Fitting a nanobody to a thioredoxin-like protein

The starting design is a nanobody modelled against a thioredoxin-like fold domain-containing protein from Sulfuriflexus mobilis. Structures and changes in binding alike come from calculation, and none has been checked by experiment.

Target: MKLVLLLAGPYSSCVKTQQIWQETCTKQNIELEVIDLEHTQGQALADRLNLKSFPALILSQKVIAVGNPDKQKAEKIMAGLIANAAR

Starting nanobody: EVQLVESGGGLVQAGDSLRLSCTASGRTSSIKFMAWFRQAPGKEREFVSVISWSSGPTDYADSVRGRFSISADSAKNTVYLQMNSLKPEDTAVYYCAVLRLGTSTDTGGPVLKMHWGQGTQVTVSS

Here is the predicted structure of the unmutated complex.
């Protein structure tokens, strides 16, 4: 399973959110790629998925979550993803 | 690859000042941000400060705003954290982090990579 985090917004929010999702993914041995919306690759992904809210966590062309979670919320979202993958 | 080395930690008294340094080596031309985080015993790692490498804008956690100052010497690939008016609650391991541009394994396009130092201990006694 490989997740994509699409970042936009102020520097501090981006750094905090990347730290939280990276730690959450690392604990579960899940690969994470992080893309900045300012880059053309990020804009293309946002257009392809018709994204209106950021940051966005994406799995296989599907938006899983948006916003800047705290660690507890990110871990809850991750647990749900792992449970669904087991089905 | 980027390697980060923190220095400047130590034991100080409440009210003292301390300056932390973090030097990046390796693939440093792609650095976008450098940041400080900290982790106190039994607590979650928390954001302290960030600096934009190219343009210089900074931000701080509310708990340190007005007391801590982040700065950079890009010629030396070094970020500093000046910590003034230290309090016992500032006791933590301080981690340097860098966000740099890397390359996607799937698309070959640019992605953001986060690298961490090993940390430096700061202890503030009352």
């Amino acid at each position: 399973m490989k997740l994509v985090l699409l970042l936009a917004g102020p520097y501090s929010s981006c750094v905090k959110t990347q730290q939280i999702w990276q730690e959450t993914c690392t604990k579960q041995n899940i690969e994470l790629e992080v893309i900045d919306l300012e880059h053309t690759q990020g804009q293309a992904l946002a257009d392809r998925l018709n994204l209106k809210s950021f940051p966005a966590l994406i799995l296989s062309q599907k938006v899983i979550a948006v916003g800047n979670p705290d660690k507890q919320k990110a871990e809850k979202i991750m647990a749900g993803l792992i449970a669904n993958a087991a089905r | 690859e980027v390697q980060l080395v923190e220095s400047g930690g130590g034991l100080v008294q409440a009210g003292d000042s301390l300056r932390l340094s973090c030097t990046a080596s390796g693939r440093t031309s792609s650095i976008k941000f450098m940041a400080w985080f900290r982790q106190a015993p039994g607590k979650e790692r928390e954001f302290v400060s960030v600096i934009s490498w190219s343009s210089g804008p900074t931000d701080y956690a509310d708990s340190v705003r007005g007391r801590f100052s982040i700065s950079a010497d890009s010629a030396k690939n070094t970020v500093y954290l000046q910590m003034n008016s230290l309090k016992p609650e500032d006791t933590a391991v301080y981690y340097c982090a860098v966000l740099r541009l890397g390359t996607s394994t799937d698309t070959g396009g640019p992605v953001l990579k986060m690298h961490w130092g090993q940390g430096t201990q700061v202890t503030v006694s009352s």

Numbering runs sequentially along each chain, without an antibody scheme. The binder's CDR1 and CDR2 loops gather around target Y11 and S12, at the start of a helix, while framework residues cover V15, K16 and Q19 farther along it. CDR3 follows the target strand bearing E33 and V34 and reaches H39 and Q41. Salt bridges include binder K32 with target E38, and binder D106 with target K2. Each step modifies the best design so far and is compared with it.

Problem 1. What happens with D106W and V111F, both in CDR3?

Solution. Computed binding drops sharply, and no reliable pose emerges. D106 pairs with target K2, despite lying near the like-charged E33, and V111 rests on target E33 and V34. Losing the salt bridge or crowding the strand could be responsible. Neither substitution is kept.

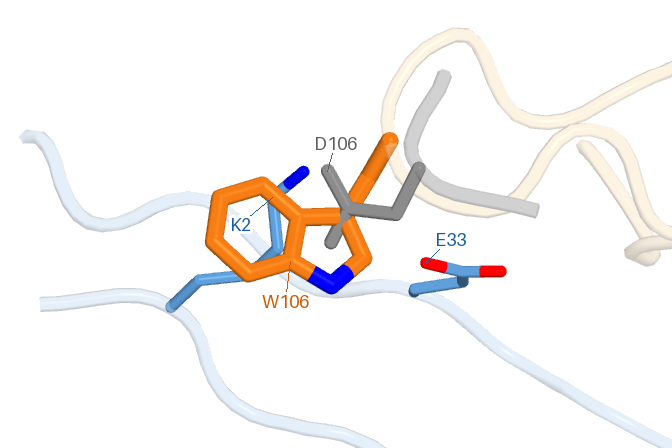
D106W beside target K2 and E33, with the old side chain gray, the new one orange and target residues blue. Throughout, dashed lines are the polar contacts of just the one model drawn; a bond that most other predictions lack is treated as absent in the text.

Problem 2. How does the design respond to S52I in CDR2 with G109H in CDR3?

Solution. The modelled interaction is essentially unchanged. Isoleucine lies against target Y11 as serine does. Histidine packs and hydrogen-bonds with target Q41, which glycine only grazes, but the added contact brings no net gain for the pair. The starting design stays.

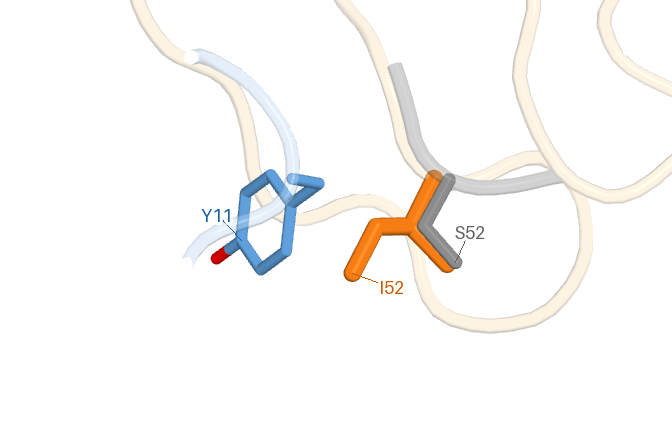
S52I next to target Y11.

Problem 3. What does M114R do in CDR3?

Solution. It is strongly disfavored by the calculation. Methionine lies against target Q19, whereas the arginine variant cannot be placed with confidence. This spot on the helix probably suits a flexible, uncharged side chain better than a longer, charged one. M114 remains.

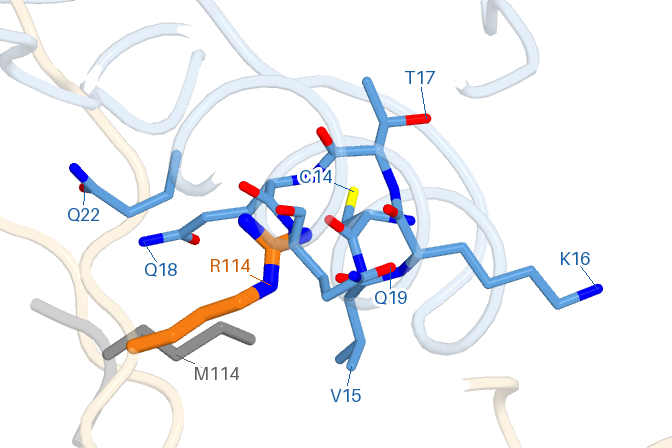
M114R laid onto the earlier design's pose, near target V15, Q18 and Q19.

Problem 4. What follows from D59Y in CDR2 and D106R in CDR3?

Solution. The modelled interaction gets much weaker, with no dependable pose. Tyrosine replaces a compact hydrogen-bond partner of target S12. Arginine might complement target E33, but it would also face the positive K2. Either change could do the damage, and both are dropped.

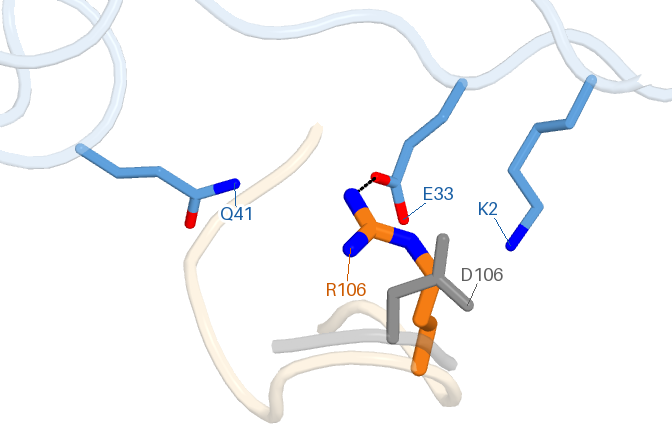
D106R with target K2, E33 and Q41.

Problem 5. How do S52D in CDR2 and S104W in CDR3 fare?

Solution. Computed binding goes far down, and the pose becomes uncertain. S52 touches target Y11, and S104 hydrogen-bonds to target E33. A charge beside the aromatic ring may be costly, as may a bulky indole replacing a small hydroxyl. Both serines stay.

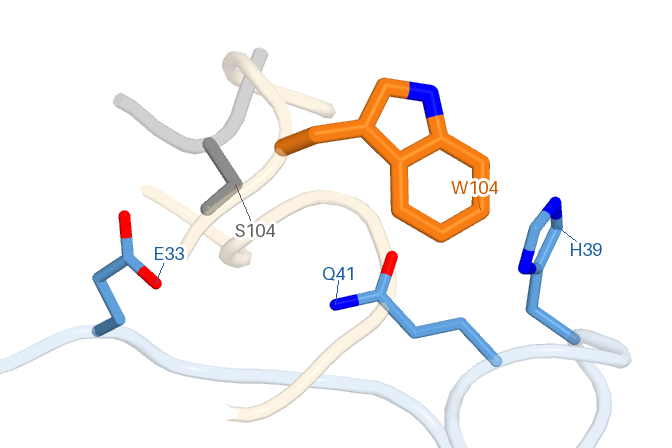
S104W laid onto the earlier design's pose, with target E33, H39 and Q41.

Problem 6. What is the effect of K32N in CDR1 with P110W in CDR3?

Solution. The calculation heavily disfavors the pair and settles on no trustworthy pose. Asparagine cannot reproduce lysine's salt bridge to target E38, and tryptophan may be too large for proline's place against target H39. Neither is adopted.

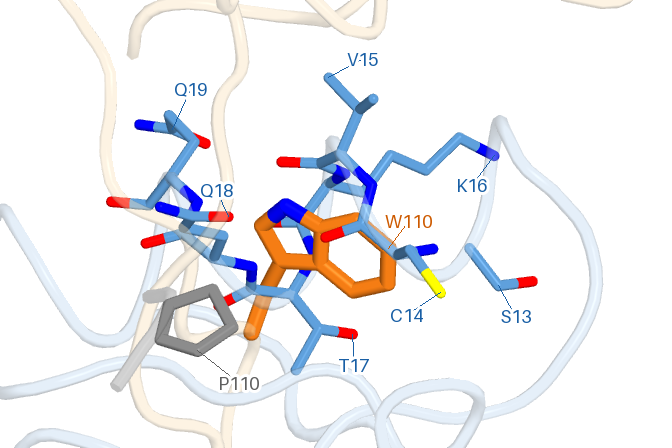
P110W laid onto the earlier design's pose, with target residues S13 through Q19.

Problem 7. What about F33Y in CDR1 with P110I in CDR3?

Solution. Computed binding goes up. Y33 keeps phenylalanine's packing on target Y11 and also reaches V15. I110 still rests on target H39 and adds a backbone hydrogen bond to Q41, plausibly helped by removing proline's constraints. Binder T58 gains a backbone hydrogen bond to Y11, while S52 loses touch with it. Both substitutions carry forward, their separate shares unknown.

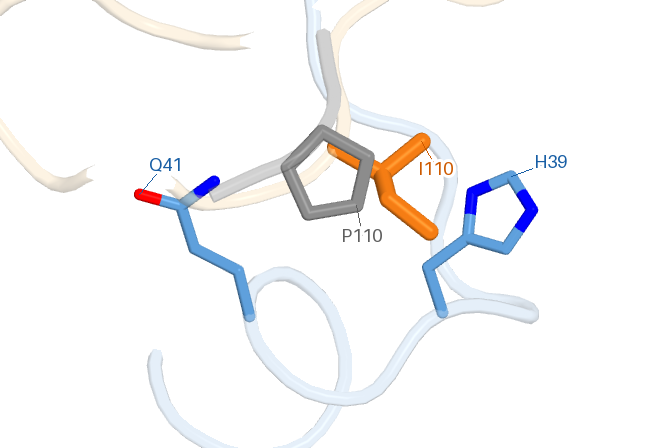
P110I beside target H39 and Q41.

Problem 8. What comes of I110T and L112I in CDR3?

Solution. The modelled interaction gets stronger. Threonine preserves the contacts with target H39 and Q41. I112 retains the backbone hydrogen bonds to target Q18 and V34, though it sheds leucine's packing on V34 and D36. Elsewhere, binder P57 gains a backbone hydrogen bond to target Y11, and L99 replaces M114 against target V15. A subtle reseating may explain the gain, and both substitutions are kept.

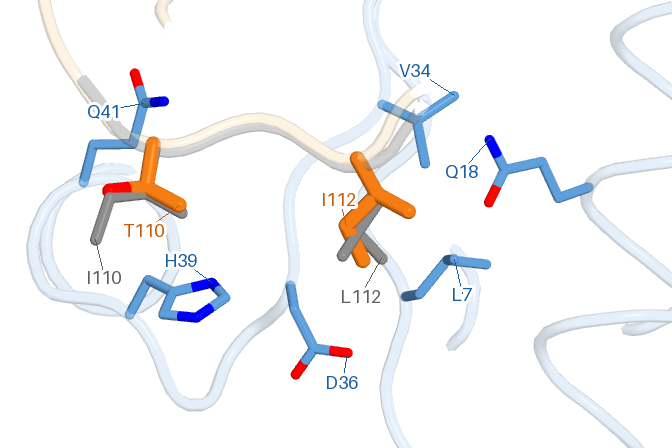
L112I and I110T among target L7, Q18, V34, D36, H39 and Q41.

Problem 9. How do D59L in CDR2 and L101H in CDR3 compare?

Solution. Computed binding falls steeply, leaving no credible pose. Leucine cannot make aspartate's hydrogen bond to target S12, while L101 only brushes target H39. Position 59 is the likelier culprit, also having changed in step 4, but it is never tested alone. The pair is discarded.

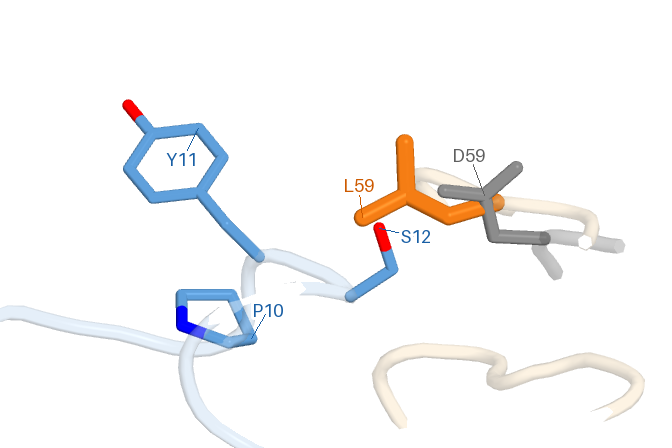
D59L near target P10, Y11 and S12.

Problem 10. What results from V50W and T58Q in CDR2?

Solution. The modelled interaction weakens greatly, and placement is unreliable. V50 sits against target Y11 and S12, where tryptophan probably lacks room. T58 bonds to Y11 through its backbone, which glutamine could in principle also do. Neither substitution is retained.

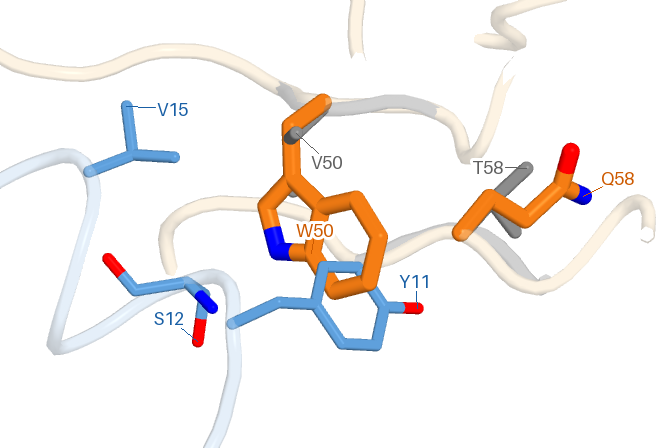
V50W and T58Q laid onto the earlier design's pose, with target Y11, S12 and V15.

Problem 11. What does G109L do in CDR3?

Solution. Computed binding goes down. Leucine packs on target Q41, which glycine hardly reaches, but binder T107 and T110 lose their hydrogen bonds to that residue. Histidine is tolerated here in step 2, so the trouble may be a side chain that intrudes without offering a hydrogen bond. Glycine stays.

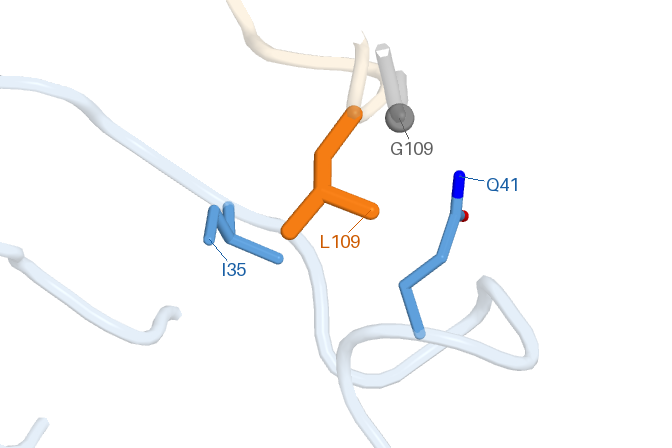
G109L next to target I35 and Q41.

Problem 12. What if I112L returns leucine to this CDR3 position?

Solution. The reversal is disfavored by the calculation. Leucine keeps the backbone bonds to target Q18 and V34 and regains packing on V34 and D36, yet binder P57 loses its backbone bond to target Y11. Isoleucine's branching near the backbone may hold the loop in a better shape. This single change supports a role for I112 in step 8, and it is retained.

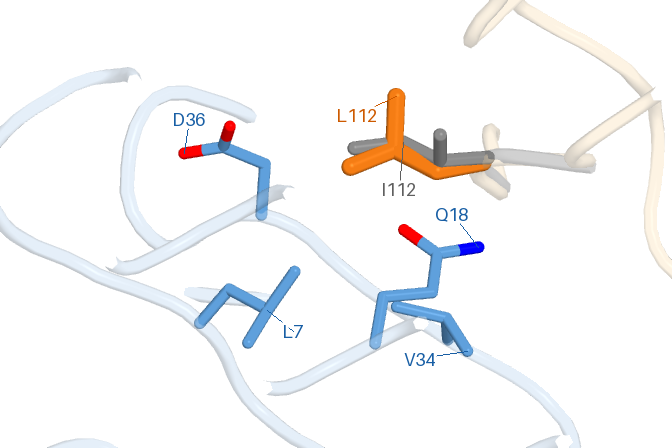
I112L among target L7, Q18, V34 and D36.

Problem 13. How does K113H in CDR3 affect the design?

Solution. Computed binding holds about level. Lysine and histidine both merely skim target Q18, so the side chain probably contributes little. K113 stays.

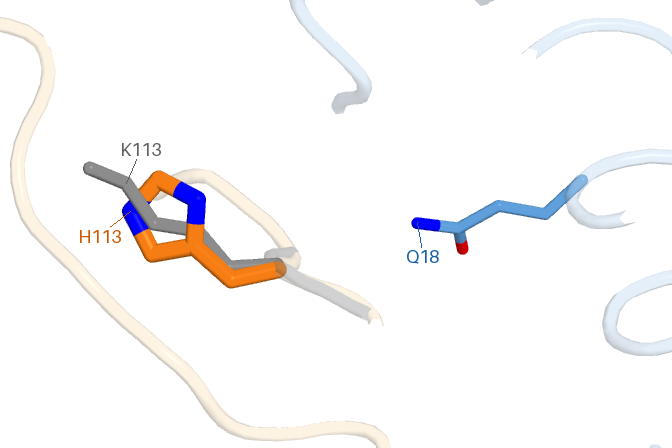
K113H near target Q18.

Problem 14. And T105N, also in CDR3?

Solution. The calculation shows no real preference. Position 105 has by now lost its initial backbone bond to target E33, and either small polar residue makes only glancing contact there. T105 is kept.

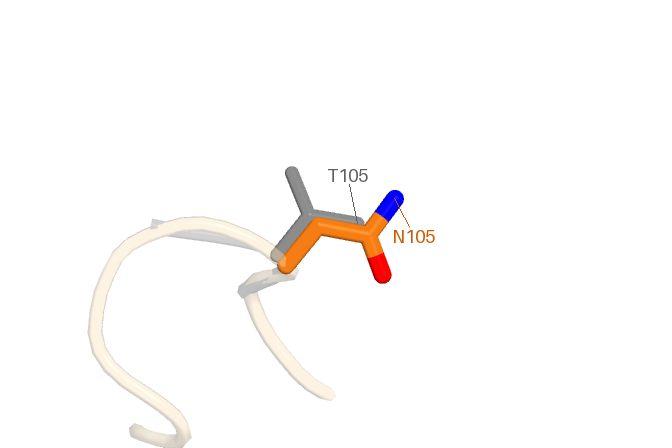
T105N, with no target residue close enough to be drawn.

Problem 15. What happens with K32D and Y33W in CDR1?

Solution. The modelled interaction becomes far weaker. K32 now bridges target D36 and E38, and Y33 packs on target Y11 and V15, but neither replacement holds a lasting contact. Binder V50 and P57 also lose their grip on Y11. Repulsion from the acidic pair and an oversized ring are both plausible causes. The pair is rejected.

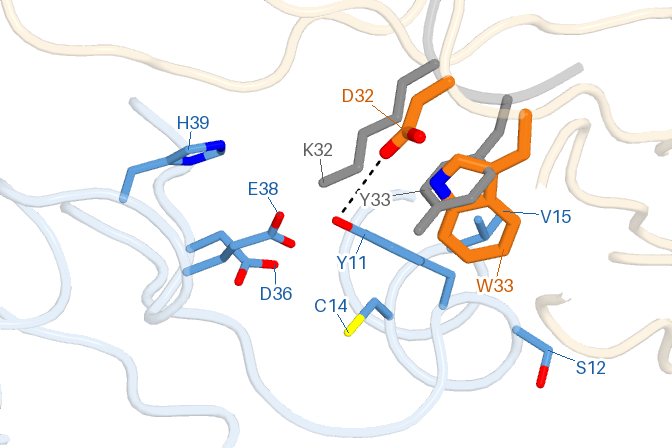
Y33W and K32D with target Y11, V15, D36 and E38.

Problem 16. What does P57S do in CDR2?

Solution. It is favored by the calculation. The backbone hydrogen bond to target Y11 persists, and proline's packing gives way to a further hydrogen bond with that tyrosine. A small hydroxyl-bearing side chain apparently suits this spot better than a rigid, nonpolar ring. S57 joins the best design so far.

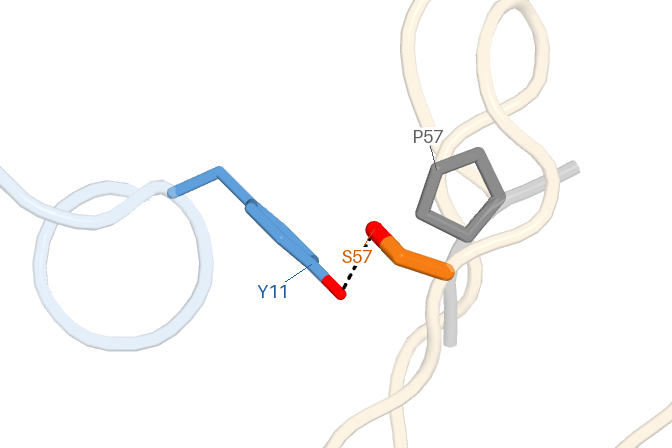
P57S beside target Y11.

Problem 17. What follows from Y33F in CDR1 and S52P in CDR2?

Solution. Computed binding goes down a long way. F33 keeps target V15 but shifts from Y11 to P10. S52 has regained contact with Y11, which proline fails to sustain. Binder V50's packing and S57's backbone bond to Y11 disappear, as does K32's bridge to target D36. Since the starting design accommodates F33, proline distorting CDR2 is the likelier explanation, though unproven. Neither is kept.

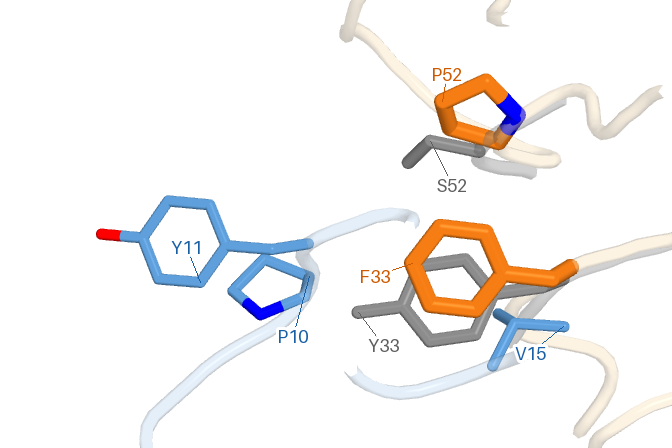
Y33F and S52P with target P10, Y11 and V15.

The best design overall comes from step 16 and carries F33Y, P57S, P110T and L112I. Its computed binding is far above that of the start, and its interface is predicted with confidence.

Final nanobody: EVQLVESGGGLVQAGDSLRLSCTASGRTSSIKYMAWFRQAPGKEREFVSVISWSSGSTDYADSVRGRFSISADSAKNTVYLQMNSLKPEDTAVYYCAVLRLGTSTDTGGTVIKMHWGQGTQVTVSS

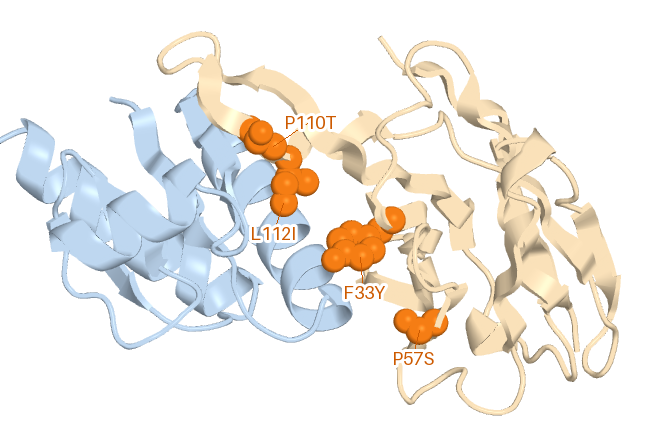
The whole final complex, with the target pale blue, the binder pale orange and side chains that differ from the start as orange spheres.

The predictions favor a binder that surrounds target Y11 and S12 with modest changes in size: tyrosine at 33, compact residues at 50 and 52, serine at 57 and a hydrogen-bonding aspartate at 59. They favor uncharged packing along the target helix from F37, F47, L99, M114 and W116. The best model also pairs binder K32 with target D36 and E38, D106 with target K2, and E44 with target K71.

In CDR3, the calculation prefers isoleucine at 112, its backbone bonded to target Q18 and V34, and room for T107 and T110 to bond with target Q41. Positions 105 and 113 tolerate the swaps tried. Arginine at 114 and leucine at 109 or 112 each lower computed binding alone. Tryptophan in close-fitting sites, proline at 52 and removal of the charges at 32, 59 or 106 also look best avoided, though that evidence comes only from paired substitutions.